# A minibinder against a rhodanese-like domain-containing protein

Target sequence: MGYAGDITPEAAWALLKENPEAVLVDVRTSAEWKWVGVPDLTELGRDVVYIEWVRSNGERNGDFLEELAAAGVTGPSQGDDRPVIFLCRSGNRSIGSAELATEAGIAPSYNVLDGFEGNLDENGHRGGVGWRAIGLPWRQS

Starting binder: SEEERKRLERYANTAIDLIYNWIEQKRGKPIKSEDDIVNLSPEMVVQIIEKLKEIIARLEEEAAQ

This is the structural model for those sequences.
Amino acid sequence: MGYAGDITPEAAWALLKENPEAVLVDVRTSAEWKWVGVPDLTELGRDVVYIEWVRSNGERNGDFLEELAAAGVTGPSQGDDRPVIFLCRSGNRSIGSAELATEAGIAPSYNVLDGFEGNLDENGHRGGVGWRAIGLPWRQS
Amino acid sequence: SEEERKRLERYANTAIDLIYNWIEQKRGKPIKSEDDIVNLSPEMVVQIIEKLKEIIARLEEEAAQ
């Protein structure tokens, strides 16, 4: 196990605000970006980096690290020491993303607890926790 | 172990997220509550089960590497 740690959506937002170079990587499927909504970093003057961790059918994205590098996320040995924050729907896929990035020398890499909209609750609902629930900027894309 | 249990839980939650999104795609709009899925036809239920089996099989393959 190894990545910089789990952070709450509120802490992730604070980190993005306080570090103009910090990068948010959304690792959900493209269908989720379309149908669920996406974080909105417009007020910070930045774009979200979008790279699927797994495809809609569960197959791993074998180009994950290459796609990170193409987005300029390369790690301190390549002169990139920006904090990288990985976000998924419920905080589950983004743990694997942060672990792999850290293994590849991309640091510090963080996982966002609860992700964009959290796990299903006891009543089968989403939206009680996560990026959207705490009122962070988001939009339907 | 606790670590293995946490890993299995992550895979299970990932599978749930992916099947929900597949249903959302079929609906053309998000699932916000169970009310959005209460009137599924028997044919749709079969499709959901088949898709979930595919997703689980793919996730298990990746975990076995």
């Amino acid at each position: 196990m190894g990545y910089a740690g789990d952070i709450t959506p509120e802490a992730a937002w604070a980190l993005l605000k306080e570090n103009p170079e910090a990068v948010l990587v959304d690792v959900r499927t493209s269908a989720e970006w379309k149908w669920v909504g996406v974080p909105d970093l417009t007020e910070l003057g930045r774009d979200v980096v979008y790279i699927e961790w797994v495809r809609s059918n569960g197959e791993r994205n074998g180009d994950f690290l290459e796609e990170l590098a193409a987005a300029g996320v390369t790690g301190p040995s390549q002169g990139d020491d920006r904090p990288v924050i990985f976000l998924c729907r419920s905080g589950n896929r983004s743990i694997g993303s942060a672990e792999l990035a850290t293994e590849a020398g991309i640091a510090p890499s963080y996982n966002v607890l609860d992700g964009f909209e959290g796990n299903l609750d006891e009543n089968g609902h989403r939206g009680g926790v996560g990026w959207r629930a705490i009122g962070l900027p988001w939009r339907q894309s | 172990s606790e670590e293995e249990r946490k890993r299995l839980e992550r895979y299970a939650n990932t599978a749930i997220d992916l099947i929900y999104n597949w249903i959302e795609q079929k609906r053309g709009k998000p699932i916000k509550s169970e009310d959005d899925i209460v009137n599924l036809s028997p044919e749709m239920v079969v499709q959901i089960i088949e898709k979930l089996k595919e997703i689980i099989a793919r996730l298990e393959e990746e975990a076995a590497q």

All structures and binding changes here are computed predictions, not measurements.

## The first helix and the loop

Q: Is the binder variant p.Asn21Ser/p.Glu34Leu predicted to bind more tightly than the starting baseline?

A: Yes, more tightly, and it becomes the baseline. In the first helix, Ser21 keeps the hydrogen bond to target Thr29 and adds one to Ser56, perhaps because a smaller hydroxyl side chain fits this polar spot. Loop residue 34 still rests on target Gly124. Binder Leu18 gains contact with target Arg93, while binder Arg10 loses its salt bridge to Glu99.

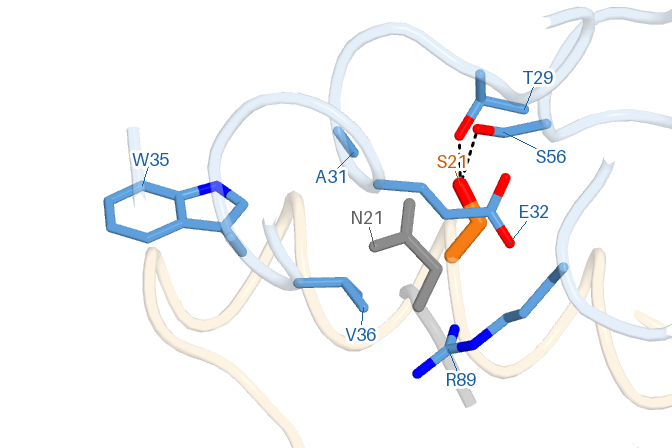
p.Asn21Ser (old side chain gray, new orange) near target Thr29, Glu32 and Ser56 (blue). Only one of the repeated predictions is pictured each time, with dashes for its possible hydrogen bonds; a bond that most other predictions lack is treated as absent in the text.

Q: What binding outcome is expected for p.Lys32Ser/p.Met44Leu?

A: Likely comparable to the baseline, which stays. Ser32 gains a backbone hydrogen bond to target Arg126, and neighbouring loop residues bond to target Arg89 and Gly124. Binder Ile16 loses target Leu120, possibly offsetting this. Position 44, in the second helix, makes no lasting contact either way.

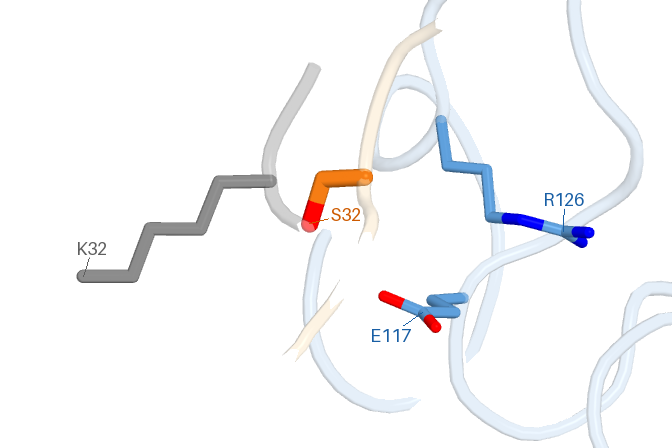
p.Lys32Ser near target Glu117 and Arg126.

Q: After p.Arg10Tyr/p.Leu18Trp/p.Lys51His, does the modelled binder attach better?

A: No, far less well, and no reliable pose emerges. Previously, Arg10 lay against target Asn92 and Ile95, Leu18 against Val54 and Arg93, and Lys51 against Asn57. Tryptophan may overcrowd Leu18's site, but the substitutions cannot be separated.

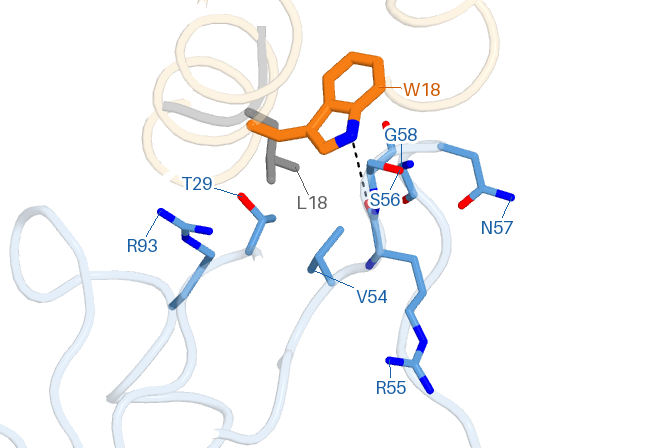
p.Leu18Trp near target Val54 and Arg93.

## Contacts along both helices

Q: Going by the predictions, is p.Gln25Glu/p.Glu62Asp worth synthesizing for tighter binding?

A: Yes, likely worth it, and both substitutions enter the baseline. At the first helix's end, Glu25 stays against target Ala31 and adds a hydrogen bond to Trp35, whose indole NH suits a carboxylate. In the second helix, Asp62 preserves the salt bridge to target Arg60. The new bond may explain the gain, though neither substitution is tested alone.

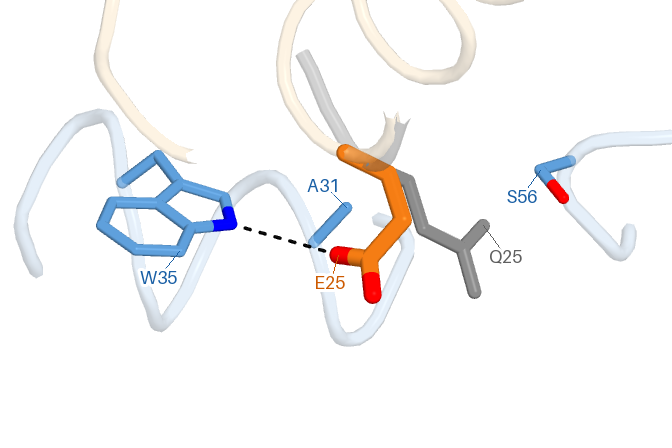
p.Gln25Glu near target Ala31 and Trp35.

Q: How would you characterise the computed outcome of p.Arg10Lys/p.Ile16Gln?

A: Impaired binding, so the baseline stays. Lys10 touches target Asn92 and Ile95 but lacks the Glu99 salt bridge that Arg10 makes in this baseline. Gln16 still meets target Leu120, but offers that greasy side chain a polar partner. Either could contribute.

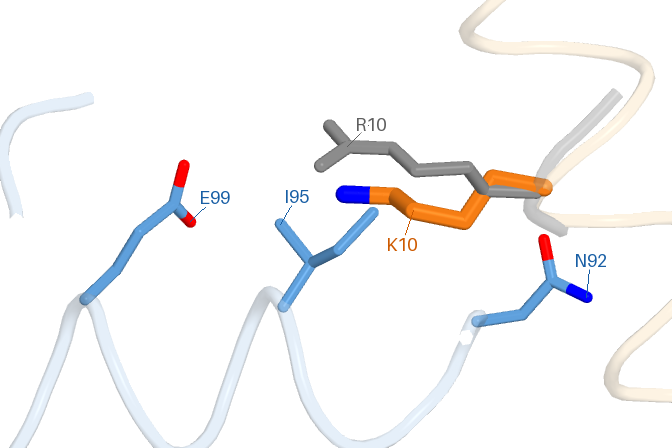
p.Arg10Lys near target Asn92, Ile95 and Glu99.

Q: With p.Arg10Asn/p.Glu24Asp/p.Asp62Phe, would the binder be expected to hold on more firmly?

A: No, much less firmly, with no dependable placement on the target. The original residues form salt bridges to target Glu99, Arg89 and Arg60, respectively. Removing two charges and shortening the third side chain plausibly disrupts these pairings.

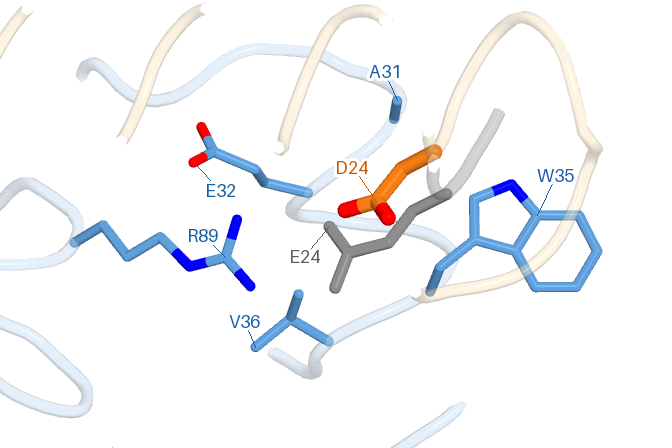
p.Glu24Asp near target Glu32, Trp35 and Arg89.

Q: Is p.Glu25Leu/p.Leu34Glu predicted to bind more tightly than the baseline?

A: No, less tightly. Leu25 keeps contact with target Ala31 but cannot hydrogen-bond to Trp35. Restored Glu34 rests on target Gly124, which Leu34 only grazes in this baseline. The lost bond is a plausible cause, though the reversion may also matter.

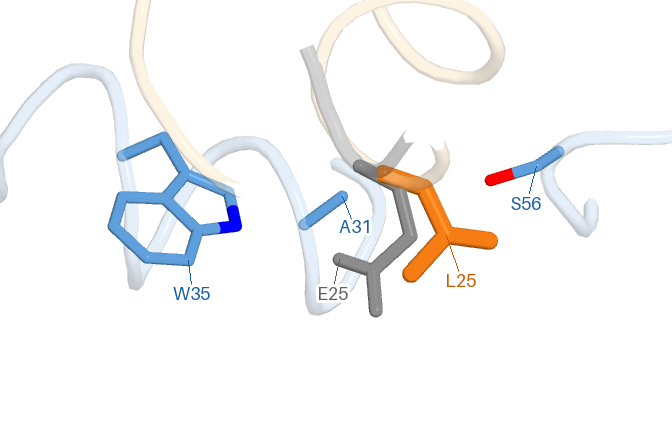
p.Glu25Leu near target Ala31 and Trp35.

Q: What binding outcome is expected for p.Glu24Asp/p.Pro30Leu?

A: Likely greatly impaired. Asp24, one carbon shorter, loses the salt bridge to target Arg89 and lies against Trp35, suggesting that reach matters as well as charge. Leu30 keeps target Trp35 and adds Val36, but removing proline may loosen the binder's loop.

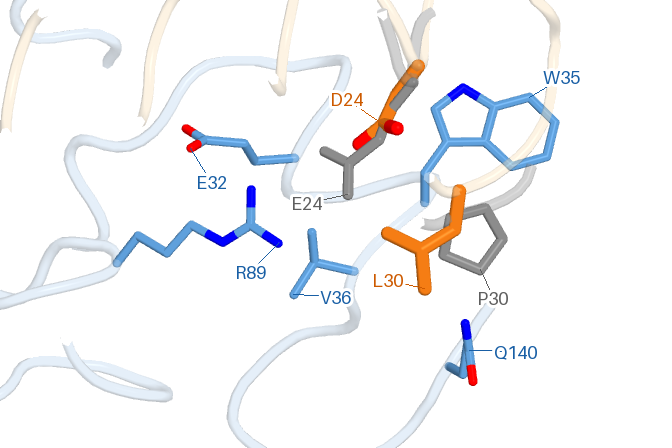
p.Glu24Asp/p.Pro30Leu near target Trp35, Val36 and Arg89.

## Around the target's loops

Q: After p.Tyr20Trp/p.Leu59Tyr, does the modelled binder attach better?

A: No, far less well. In the first helix, Trp20 keeps target Leu120 and reaches Arg126, and the binder's loop gains backbone bonds. However, Tyr59 loses leucine's faint contact with target Gly58, and binder Asp62 loses its bridge to Arg60. The larger rings may shift the binder, but the contacts do not clearly explain so large a drop.

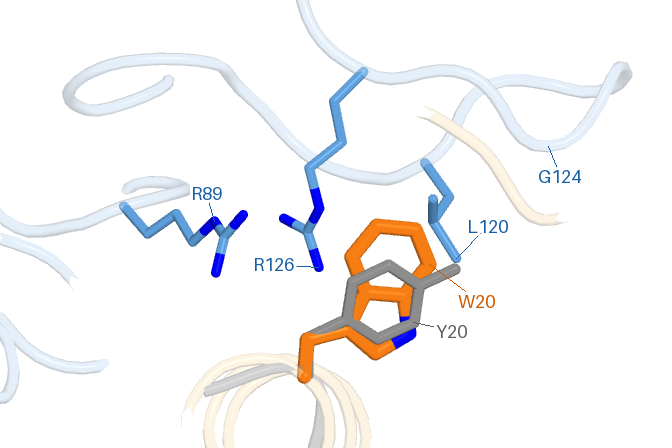
p.Tyr20Trp near target Leu120 and Arg126.

Q: Going by the predictions, is p.Arg10His/p.Leu18Thr worth synthesizing for tighter binding?

A: No, it probably binds much worse. His10 keeps target Ile95 and hydrogen-bonds to Asn92, but loses the Glu99 bridge. Thr18 only brushes target Val54 and Arg93, where leucine fits closely, so it may underfill the site. Binder Ile55 also loses target Asn57.

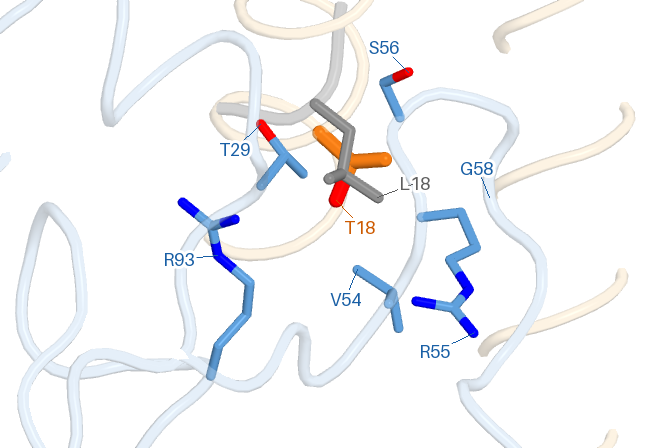
p.Leu18Thr near target Val54 and Arg93.

Q: How would you characterise the computed outcome of p.Asp17Glu/p.Glu24His?

A: Severely impaired binding, without a trustworthy pose. In the baseline, Asp17 lies against target Arg89, hydrogen-bonds to Ser90 and pairs with Arg126, while Glu24 pairs with Arg89. Lengthening one acid and removing the other probably upsets this network.

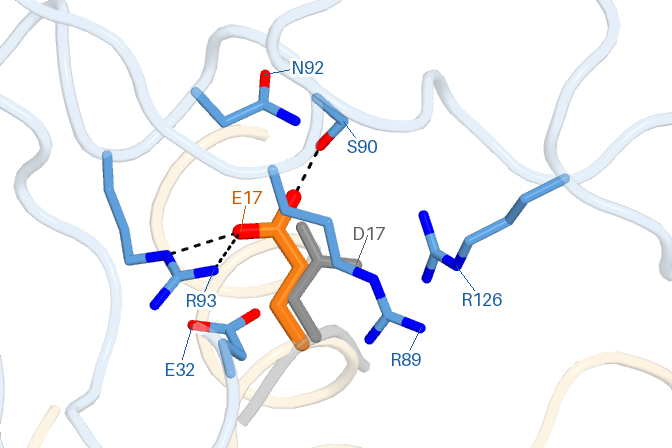
p.Asp17Glu near target Arg89, Ser90 and Arg126.

Q: With p.Ile55Thr/p.Arg58Asn, would the binder be expected to hold on more firmly?

A: No, about as firmly, so the baseline stays. In the second helix, Thr55 keeps contact with target Asn57. Asn58 loses arginine's salt bridge to target Glu59 but hydrogen-bonds to Asn57's backbone. Binder Glu54 also gains a bond to Asn57, perhaps compensating.

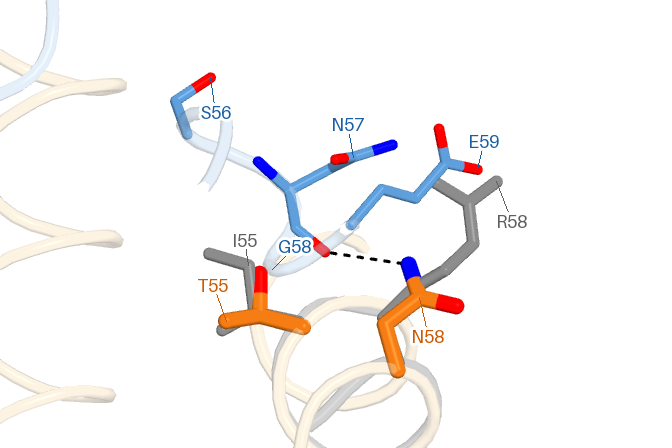
p.Ile55Thr/p.Arg58Asn near target Asn57, Gly58 and Glu59.

## The middle of the first helix and its surroundings

Q: Is p.Thr14Ile/p.Glu24Gly/p.Lys51Glu predicted to bind more tightly than the baseline?

A: No, far less tightly. Ile14 keeps target Arg93 and adds Asn92, and position 51 still only skims Asn57. Gly24 gives up the bridge to target Arg89 and may destabilise the helix. This is the likeliest cause, since every design replacing Glu24 fares much worse, although each carries other substitutions.

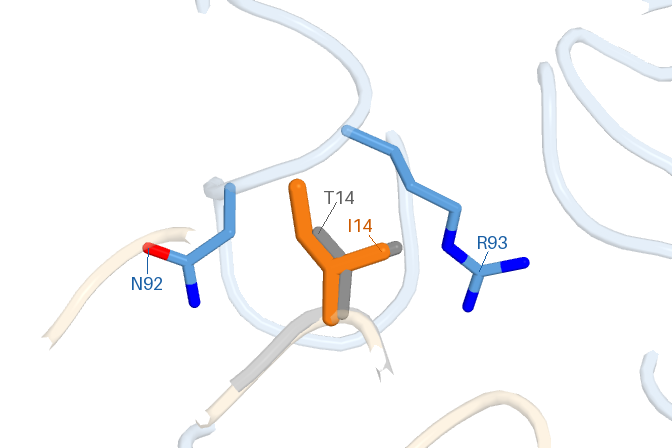
p.Thr14Ile near target Asn92 and Arg93.

Q: What binding outcome is expected for p.Tyr20Phe/p.Lys32Ser/p.Val38Lys?

A: Likely improved, and all three enter the baseline. Phe20 keeps a ring against target Leu120 while shedding the hydroxyl, which may suit this nonpolar contact. Ser32 and its neighbours again form backbone bonds to target Arg126, Arg89 and Gly124. Loop position 38 makes no lasting contact either way, and binder Arg58 loses its bridge to Glu59. Ser32 brought no gain alongside p.Met44Leu, so the credit remains uncertain.

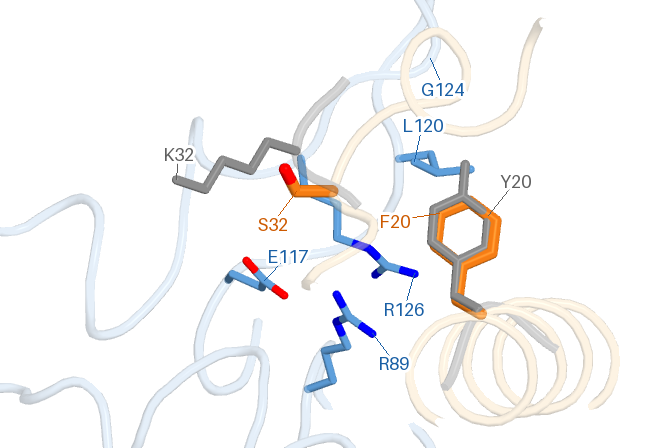
p.Tyr20Phe/p.Lys32Ser near target Arg89, Leu120 and Arg126.

Q: After p.Phe20Leu/p.Leu59Gly, does the modelled binder attach better?

A: No, less well. Leu20 only grazes target Leu120, suggesting that it fills the space less fully than phenylalanine. Gly59 loses a faint contact with target Gly58 and may loosen the second helix, where Arg58 no longer lies against target Asn57.

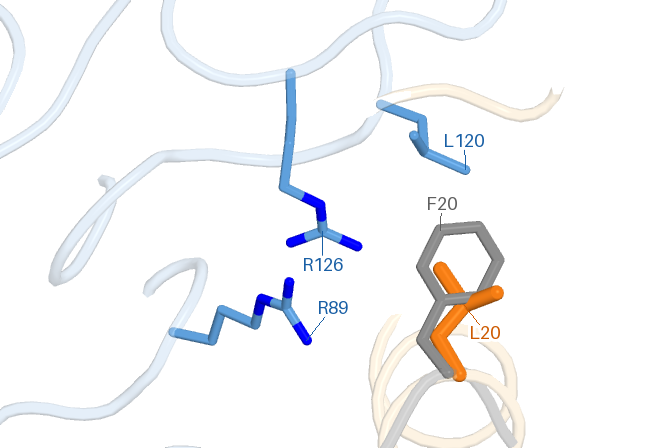
p.Phe20Leu near target Arg89, Leu120 and Arg126.

Q: Going by the predictions, is p.Thr14Ser/p.Ile19Ala worth synthesizing for tighter binding?

A: No, it probably binds much worse. Lacking threonine's methyl group, Ser14 retains only marginal contact with target Arg93. Neither residue at position 19 engages the target steadily, so any cost there might come from weakening the binder's own core.

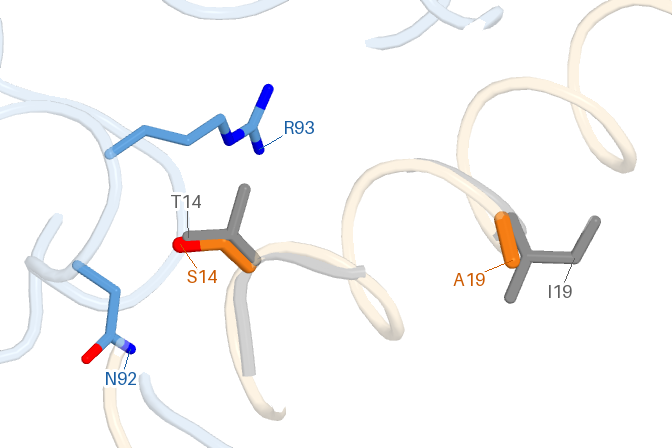
p.Thr14Ser/p.Ile19Ala near target Asn92 and Arg93.

## The whole interface

The best design carries p.Tyr20Phe/p.Asn21Ser/p.Gln25Glu/p.Lys32Ser/p.Glu34Leu/p.Val38Lys/p.Glu62Asp. It has a confidently modelled interface and is predicted to bind far better than the starting binder.

Final binder: SEEERKRLERYANTAIDLIFSWIEEKRGKPISSLDDIKNLSPEMVVQIIEKLKEIIARLEEDAAQ

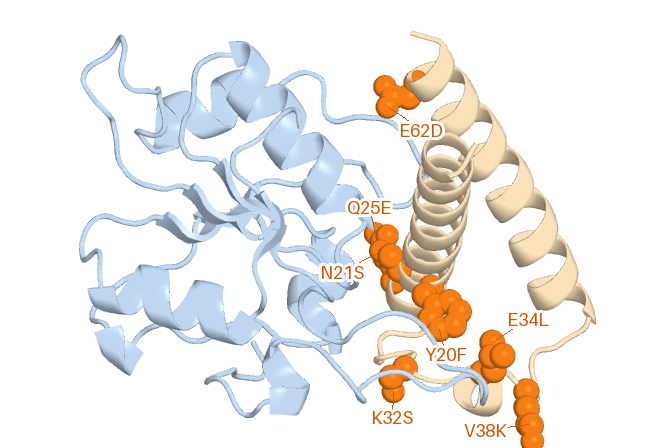
The final complex, with the target pale blue, the binder pale orange and side chains that differ from the start as orange spheres.

Because substitutions are made together, preferences at single positions are inferences. The predictions favor a first helix with two acids of specific length: Asp17 for target Ser90 and Arg126, and Glu24 for Arg89. Around them, they favor close-fitting side chains: Thr14 on target Arg93, Leu18 on Val54 and Arg93, and Phe20 on Leu120. Small, polar Ser21 suits target Thr29. Arg10 against target Ile95 and Glu25 against Ala31 are also favored, although their respective bonds to Glu99 and Trp35 are absent from the final model.

The favored loop places Pro30 on target Trp35 and offers backbone bonds to Arg89, Gly124 and Arg126. The second helix pairs acidic Asp62 with target Arg60 and tolerates smaller polar residues at 55 and 58.

The predictions argue against replacing Arg10, Asp17 or Glu24, shrinking Thr14 or Ile19, or using much larger or smaller side chains at 18 and 20.